# Designing a minibinder for an Enterobacterales 3'-5' exoribonuclease

The target is a 3'-5' exoribonuclease from Enterobacterales.

Target sequence: MKHLMIDLETMDNKPTSAIASIGAVFFDPETGEMGEQFYQRVSLGSCVGHGLTMGSETVSWWMRQDAEARSELLNDDCLDLPLALANLESFITEHSDPSKVQVWGNGAAFDNVILRNASDKCGFADPLWYYWNDRDVRTVVELSKTLGLNVRNIIKFDGVKHHALYDAIHQAKVVSYVWMYLVKIASVK

Starting binder: GLTIREVRRHIRKATQIVKRRKRRRAYHIRRGTNPEKIAKYSLSIPLLEEEIAKLKAMLAELEAQ

The two are predicted to dock like this:
Amino acid sequence: MKHLMIDLETMDNKPTSAIASIGAVFFDPETGEMGEQFYQRVSLGSCVGHGLTMGSETVSWWMRQDAEARSELLNDDCLDLPLALANLESFITEHSDPSKVQVWGNGAAFDNVILRNASDKCGFADPLWYYWNDRDVRTVVELSKTLGLNVRNIIKFDGVKHHALYDAIHQAKVVSYVWMYLVKIASVK
Amino acid sequence: GLTIREVRRHIRKATQIVKRRKRRRAYHIRRGTNPEKIAKYSLSIPLLEEEIAKLKAMLAELEAQ
């Protein structure tokens, strides 16, 4: 597949944000098919040790979440940042071409930028994917409103709240719906 | 926590990644090309080797239980 949806759970709202978890799913927006999936929790201590940041507003927001959501931040089963990113690199190369894969974030100026910064801080010589293939869920959703669609009402969330993989799957379904809708209305004319 | 099987899998995958990065660095050193990539490989290889060492220590503790 040539499309990858990424979602991050993070501790800040900056390009330098520490990463708590990475969720990703390959998908085909022309058919709505979901492909290979990735989920990895990341050590926040490792993130800070590599110069990533924790923001007070984001920390306060997490403190207001229920215990299940907060447990994602304090898991002994996480991996350190360099290894988590190396595993994501392997996932991308095993299932696609890093030079051609289109990588979606919600938005790309958030998820995609944060991952690029984290990869640079860990000394990755090659990009996980090429930046000109960044794609933005927020832009597609805003376009859908102009088309008269309420995608939140059409595509119901299915899964566990505050889980980066279930959020990535939901966003891939949303993008696929709008994509197929646009193709459909274009072909009728 | 991570299981013995999961830790062993992480060690295998990380070891293969390090070997591949070492070969890529050695290629550029031999040809005198891409000094920025050589510097980045020289940063990331020790970081991943440290992660492998931590995983091996974790494995030894789990196996001793």

All the structures and binding outcomes here come from computation, and none has been measured.

1. Better, worse or a tie: how does a mutant combining Arg20 to Phe, Lys40 to Glu and Leu48 to Lys compare with the starting binder, the current lead? Far worse in prediction, and the lead stands. In the lead, Arg20 on the first helix grazes the target's Ser90. On the second helix, Lys40 forms a salt bridge with the target's Asp120, and Leu48 rests against its Pro82 and Ala86. The mutant cannot be placed reliably on the target. Reversing a paired charge and putting a charge on a nonpolar patch could both hurt, but no single substitution can be blamed.

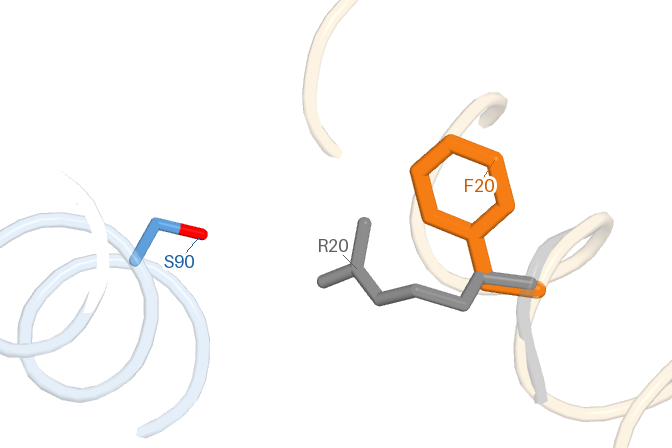
Arg20 to Phe near Ser90, with the mutant laid onto the earlier pose; close-ups show the old side chain in gray, the new in orange and target residues in blue. Here and below, any dashes link polar atoms that lie close in one sampled model; some don't hold up in repeat predictions, and the text doesn't count them.

2. Is the His10 to Leu mutant predicted to be a poorer binder than the current lead? No, it is better, and it becomes the lead. His10, on the first helix, lies against the target's Leu79. Leucine keeps that contact and also reaches Asn87, while the binder's Lys13 gains a salt bridge with the target's Glu94. A nonpolar side chain is probably a better partner for Leu79 than the polar histidine ring.

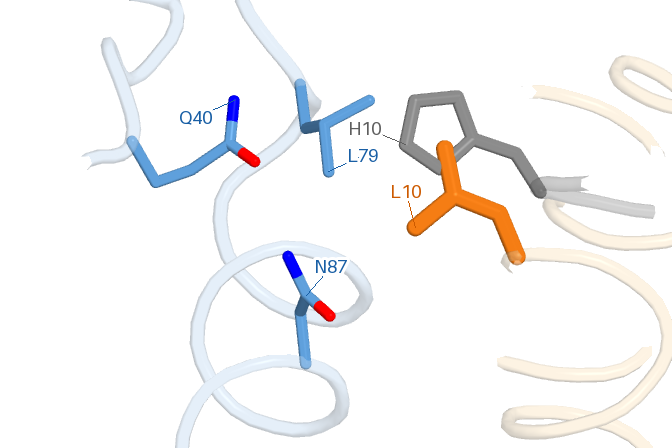
His10 to Leu, with the target's Gln40, Leu79 and Asn87.

3. Will the modelled hold on the target loosen after Leu48 to Met? No, it stays about equally tight, so Leu48 is kept. Leucine touches the target's Pro82, whereas methionine touches the neighbouring Leu83. Both are sizeable hydrophobic residues, and one nonpolar contact seems to substitute for the other.

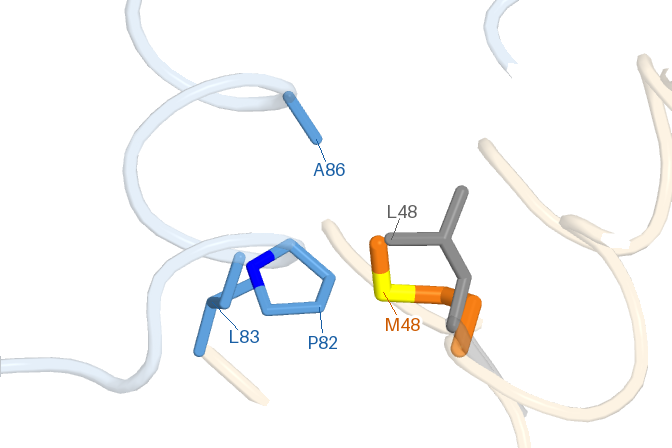
Leu48 to Met, with the target's Pro82, Leu83 and Ala86.

4. True or false: would Leu47 to Phe raise the predicted affinity? False; it falls steeply, and Leu47 stays. This second-helix position meets the target's His50, Pro82 and Cys122 with either side chain, so its own contacts do not explain the drop. The binder's first helix loses contacts with the target's Asn87, Glu89 and Ser90. The rigid ring may be too large for the site and shift how the binder sits.

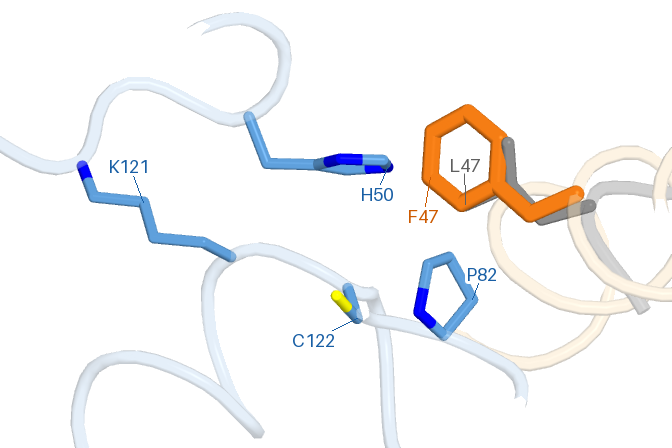
Leu47 to Phe, with the target's His50, Pro82, Lys121 and Cys122.

5. Which is expected to bind more strongly, the Tyr41 to Phe mutant or the current lead? The lead, by a wide margin. Tyr41, on the second helix, lies against Ala125 and Asp126 in a target loop and forms a hydrogen bond with Asp126. Phenylalanine retains only the Ala125 contact. Since the two side chains differ by just a hydroxyl, that group's bond to the aspartate is the likely reason tyrosine does better.

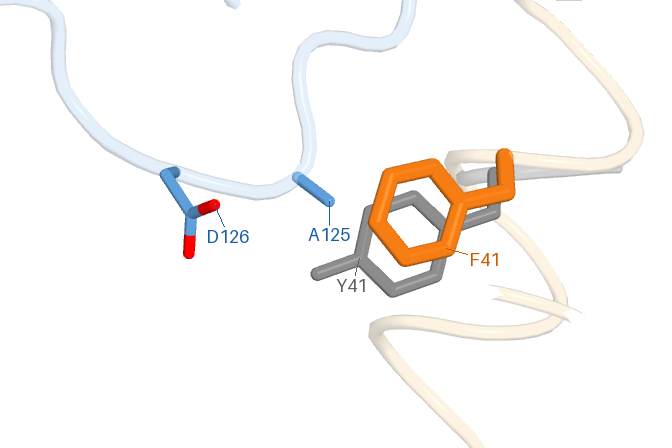
Tyr41 to Phe, with the target's Ala125 and Asp126.

6. Does the Leu48 to Ala mutant come out better, worse or tied? Far worse in the model, and it is set aside. Leu48 covers the target's Pro82, and with alanine no dependable binding arrangement emerges. Given that methionine is tolerated here, the position appears to need enough hydrophobic bulk to reach the target's helix, which a lone methyl group cannot supply.

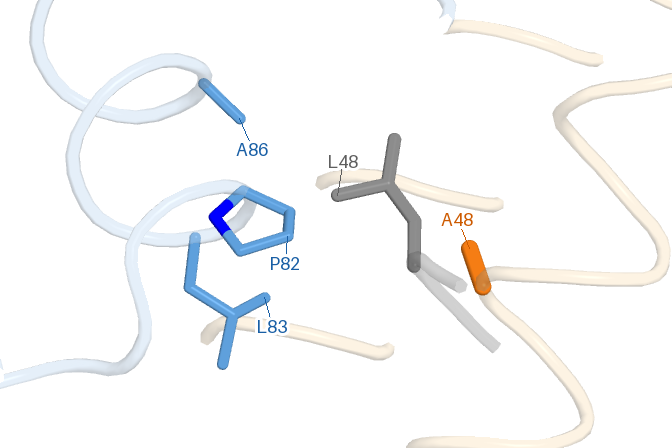
Leu48 to Ala, with the target's Pro82, Leu83 and Ala86.

7. Does Ser44 to Ala make a poorer binder than the current lead? Yes, much poorer by prediction, so Ser44 remains. This serine on the second helix forms a hydrogen bond with the backbone of the target's Gly123. Alanine still touches Gly123 but cannot make the bond. Glycine has no side chain to grip, so a small polar residue that engages its backbone is probably valuable for fixing the helix against this loop.

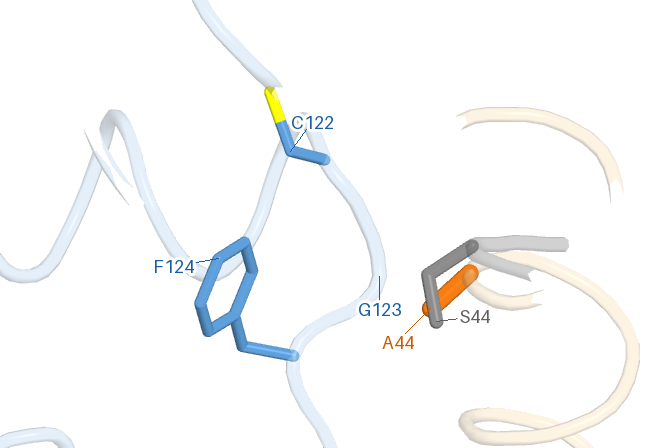
Ser44 to Ala, with the target's Cys122, Gly123 and Phe124.

8. Will the target be held less tightly after Arg21 to Trp? Yes, far less tightly in the model, and the lead is unchanged. Arg21, on the first helix, forms a salt bridge with the target's Glu89 and leans on Phe124. Tryptophan keeps only the Phe124 contact. The binder's Ile17 also loses touch with the target's Glu89, and its Leu48 with Pro82. These wider losses suggest that the bulky double ring disturbs the fit, so the missing salt bridge need not be the cause.

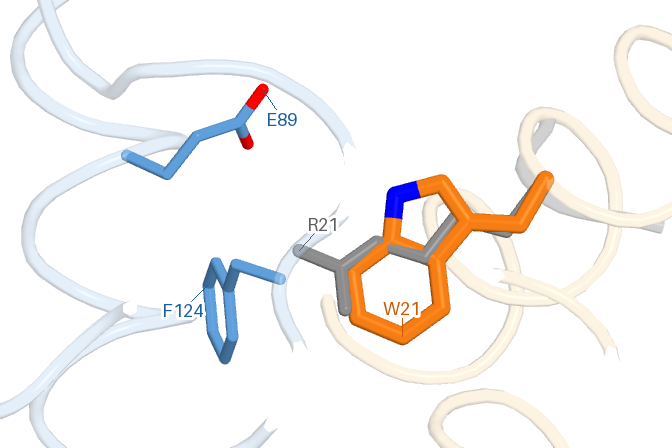
Arg21 to Trp, with the target's Glu89 and Phe124.

9. True or false: would Leu2 to Tyr boost the computed affinity? False; it stays about level, and Leu2 is retained. In the loop at the start of the binder, leucine only brushes the target's Asp77 and Leu79. Tyrosine settles against both and forms hydrogen bonds with the target's Gln40 and the backbone of Asp77. The added contacts bring no clear benefit, perhaps because a flexible chain end must give up freedom to make them.

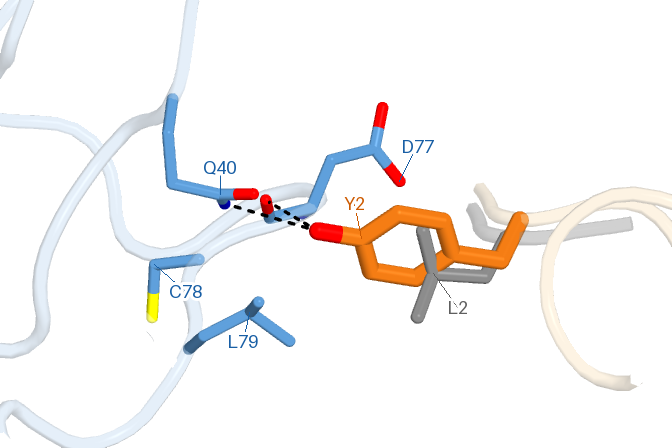
Leu2 to Tyr, with the target's Gln40, Asp77, Cys78 and Leu79.

10. Of the Lys40 to Ile mutant and the current lead, which is the stronger predicted binder? The lead, by far. The binder's Lys40 runs past the target's Gly123 and Ala125 and pairs with Asp120. The isoleucine mutant has no trustworthy placement on the target. A shorter, branched, uncharged side chain cannot make that salt bridge, which suggests a need for lysine's reach and positive charge. It also fits the result of the earlier mutant carrying glutamate here.

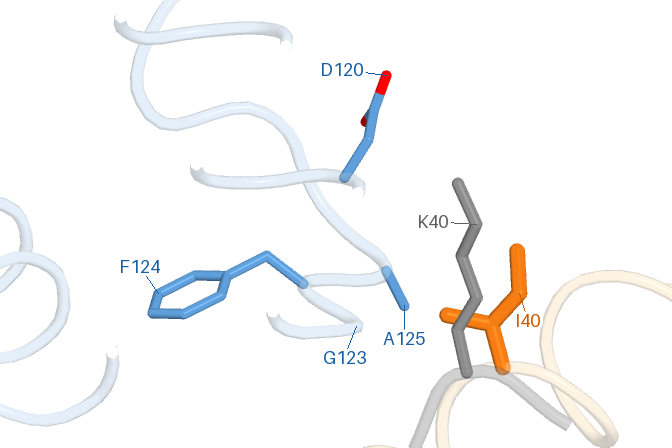
Lys40 to Ile, with the target's Asp120, Gly123, Phe124 and Ala125.

11. Is the Glu51 to Asp mutant better, worse or a tie? Worse, according to the prediction, so Glu51 stays. On the second helix, Glu51 rests against the target's Leu83 and Asp80, despite sharing the latter's negative charge. Aspartate keeps the Leu83 contact and adds a hydrogen bond to its backbone, but no longer fits against Asp80, although the like charges remain close. The shorter side chain may keep the repulsion while losing some of the fit.

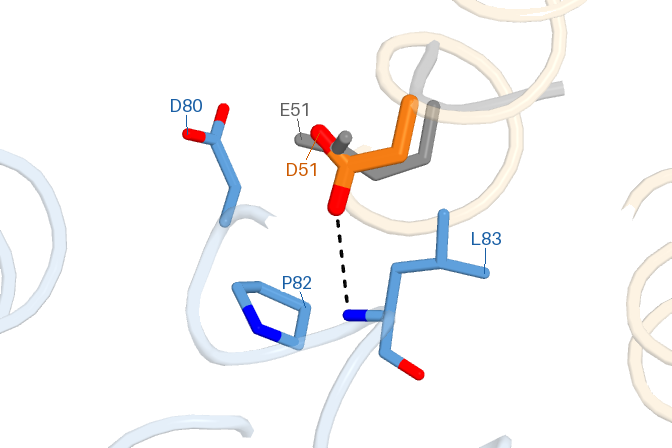
Glu51 to Asp, with the target's Asp80, Pro82 and Leu83.

12. Is the Leu55 to Trp mutant modelled as a weaker binder than the current lead? Yes, much weaker, and it is not adopted. Leu55, farther along the second helix, touches the target's Leu83. Tryptophan reaches both Leu83 and Leu79, yet the binder's first helix loses contacts with the target's Asn87, Glu89 and Ser90. Crowding is a possible cause, though similar losses appear in the tied Leu48 to Met mutant and cannot settle the matter.

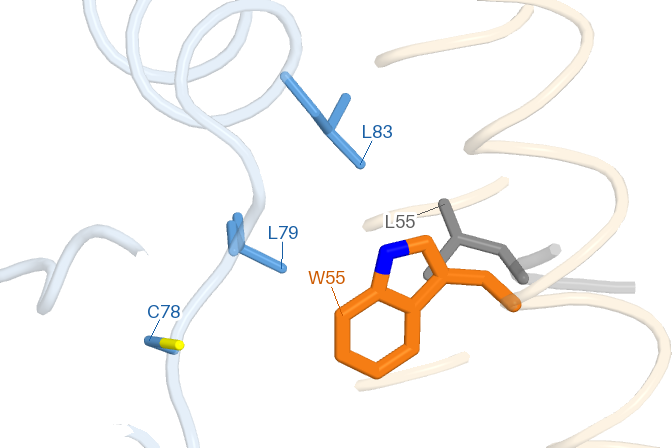
Leu55 to Trp, with the target's Cys78, Leu79 and Leu83.

13. Will binding be looser after Lys13 to Ile? No, it is predicted to be tighter, and this mutant becomes the current lead. Lys13, on the first helix, touches the target's Ser90 and forms a salt bridge with Glu94. Isoleucine keeps only the Ser90 contact, so the contacts alone do not account for the gain. An exposed salt bridge can be worth little, and a compact nonpolar side chain may sit more favorably against the target's helix.

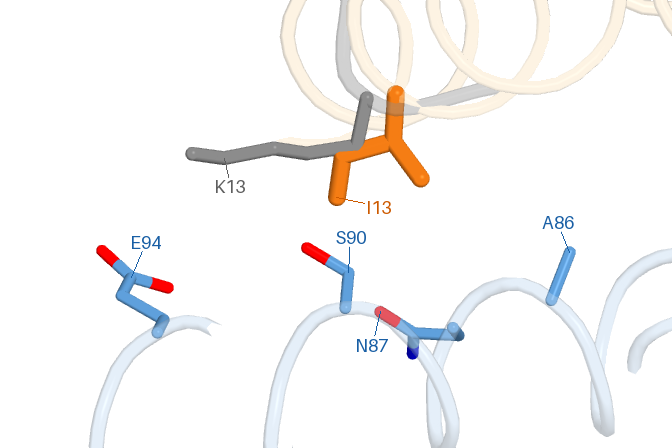
Lys13 to Ile, with the target's Ala86, Asn87, Ser90 and Glu94.

14. True or false: would Glu36 to Asp increase the expected affinity? False; it is essentially unchanged, and the lead keeps Glu36. Neither residue makes a lasting contact with the target from this spot on the second helix. Shortening a side chain away from the interface while preserving its charge plausibly gives the target little to sense.

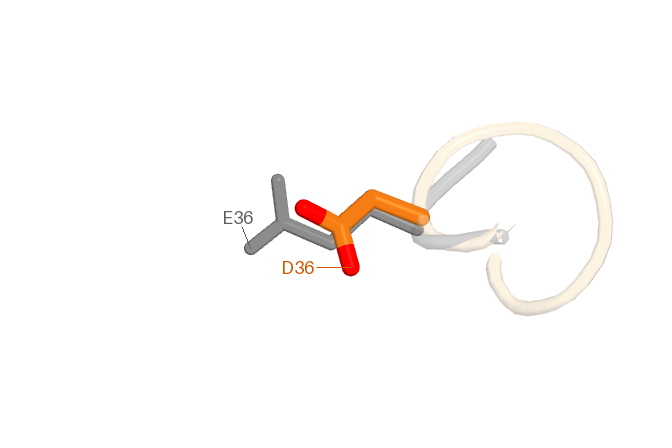
Glu36 to Asp, with no target residue near enough to be drawn.

15. Which binds more strongly in the model, the Glu51 to Met mutant or the current lead? The lead, and the gap is large. The binder's Glu51 lies against the target's Asp80 and Leu83. Methionine removes the like-charge pairing with Asp80, yet the mutant finds no convincing position on the target. With aspartate also doing worse, both glutamate's length and its acidic tip seem to matter, though the contacts do not reveal why the acid is preferred.

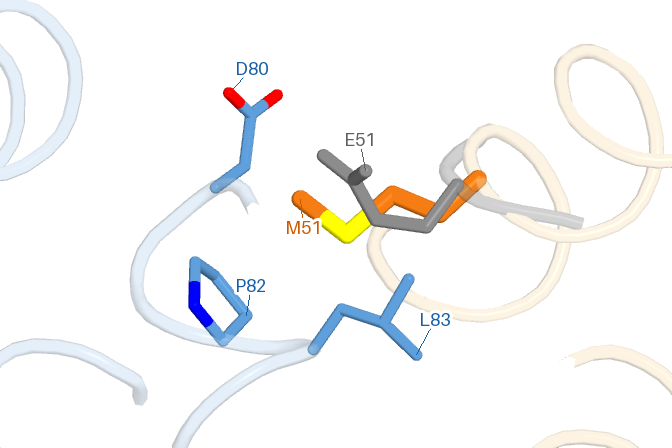
Glu51 to Met, with the target's Asp80, Pro82 and Leu83.

16. Better, worse or a tie: where does a mutant with Ile17 to Thr, Glu36 to Asp and Ala57 to Val fall? It is a predicted tie, and none of the three is carried forward from it. Ile17, on the first helix, rests against the target's Ala86 and Glu89, which the smaller threonine only skims. Binder positions 36 and 57 make no persistent target contact before or after. Close packing at position 17 may be dispensable, although the substitutions could offset one another.

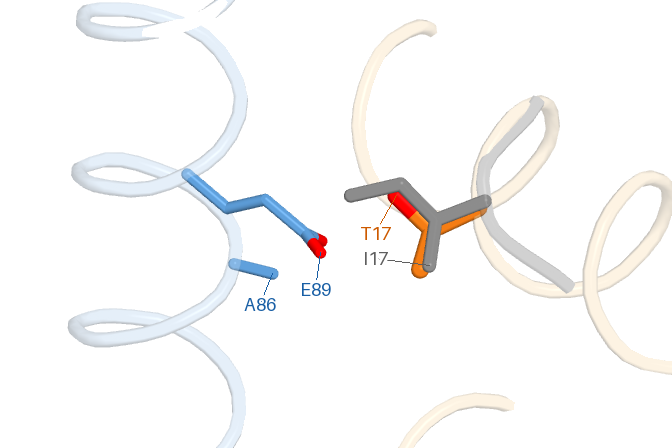
Ile17 to Thr, with the target's Ala86 and Glu89.

17. Does a mutant with Gln16 to Arg, Arg21 to His and Ala57 to Val bind worse than the current lead? No, it is predicted to bind better, and all three pass into the new lead. His21 keeps arginine's contact with the target's Phe124 but gives up the salt bridge to Glu89. Binder positions 16 and 57 remain out of steady contact. Elsewhere, the binder's Ile13 gains a contact with the target's Ala86, and its Arg24 fits closer against Asp126. Histidine's small ring may suit a space that tryptophan crowds, and Arg16 may help offset the acidic target surface, but the credit cannot be divided.

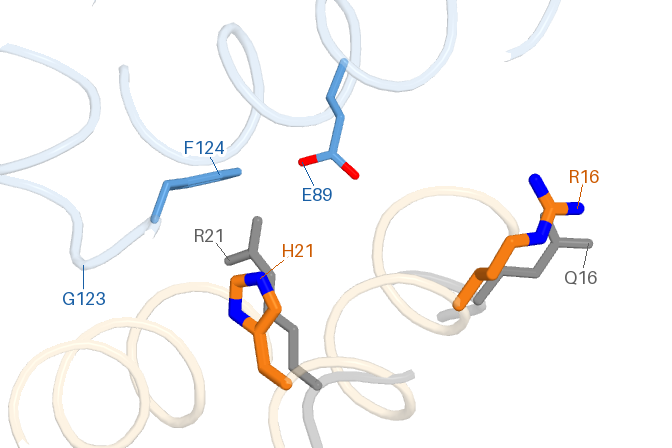
Arg21 to His and Gln16 to Arg, with the target's Glu89, Gly123 and Phe124.

18. Will the target be bound less tightly after Leu2 to Ala? No, about equally tightly in prediction, so Leu2 stays. Leucine makes only a glancing contact with the target's Leu79, and alanine makes no steady one. As tyrosine also ties here, this side chain at the binder's tip seems to contribute little, whatever its size.

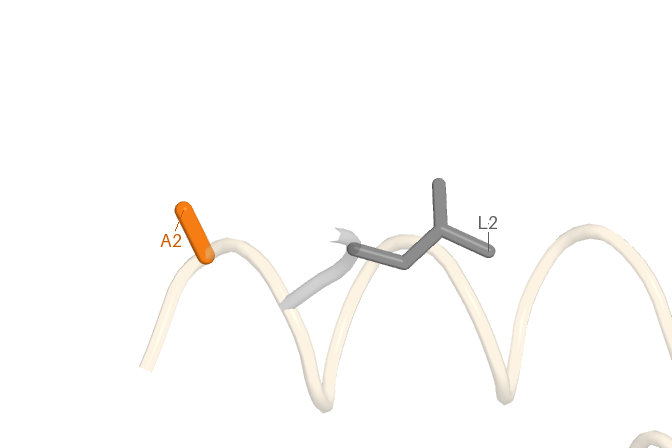
Leu2 to Ala, with the old binder laid onto the new pose and no target residue near enough to be drawn.

The best design overall is the lead from mutant 17, which carries His10 to Leu, Lys13 to Ile, Gln16 to Arg, Arg21 to His and Ala57 to Val. It is predicted to bind far better than the starting binder, and its interface is modelled with confidence.

Final binder: GLTIREVRRLIRIATRIVKRHKRRRAYHIRRGTNPEKIAKYSLSIPLLEEEIAKLKVMLAELEAQ

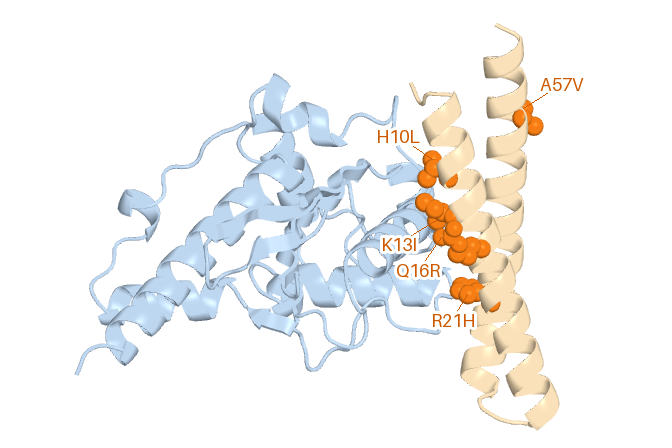
The whole final complex, with the target in pale blue, the binder in pale orange and side chains that differ from the start as orange spheres.

Against the target's stretch from Asp120 to Asp126, the predictions favor specific polar partners on the binder's second helix: a long positive side chain at 40 for Asp120, a small hydroxyl at 44 for the Gly123 backbone, and tyrosine at 41 for Asp126. The binder's Arg24 and Lys37 also pair with the target's Asp126, as do its Arg20 with Glu89 and Lys54 with Asp80, though none of these is tested alone.

Around the target's Leu79, Pro82, Leu83 and Ser90, the predictions favor medium-sized hydrophobic residues on the binder: leucine at 10, 47 and 55, leucine or methionine at 48, and isoleucine at 13. Position 51 does best with glutamate, even beside the target's Asp80. Histidine at 21 is compatible with the target's Phe124, while positions 2 and 36 tolerate the changes tried.

The predictions argue against bulky aromatics at binder positions 21, 47 and 55, shrinking 48 to alanine, removing the hydroxyl at 41 or 44, and giving up the charge at 40 or 51. For this target, they favor keeping those anchors on the second helix and refining the first.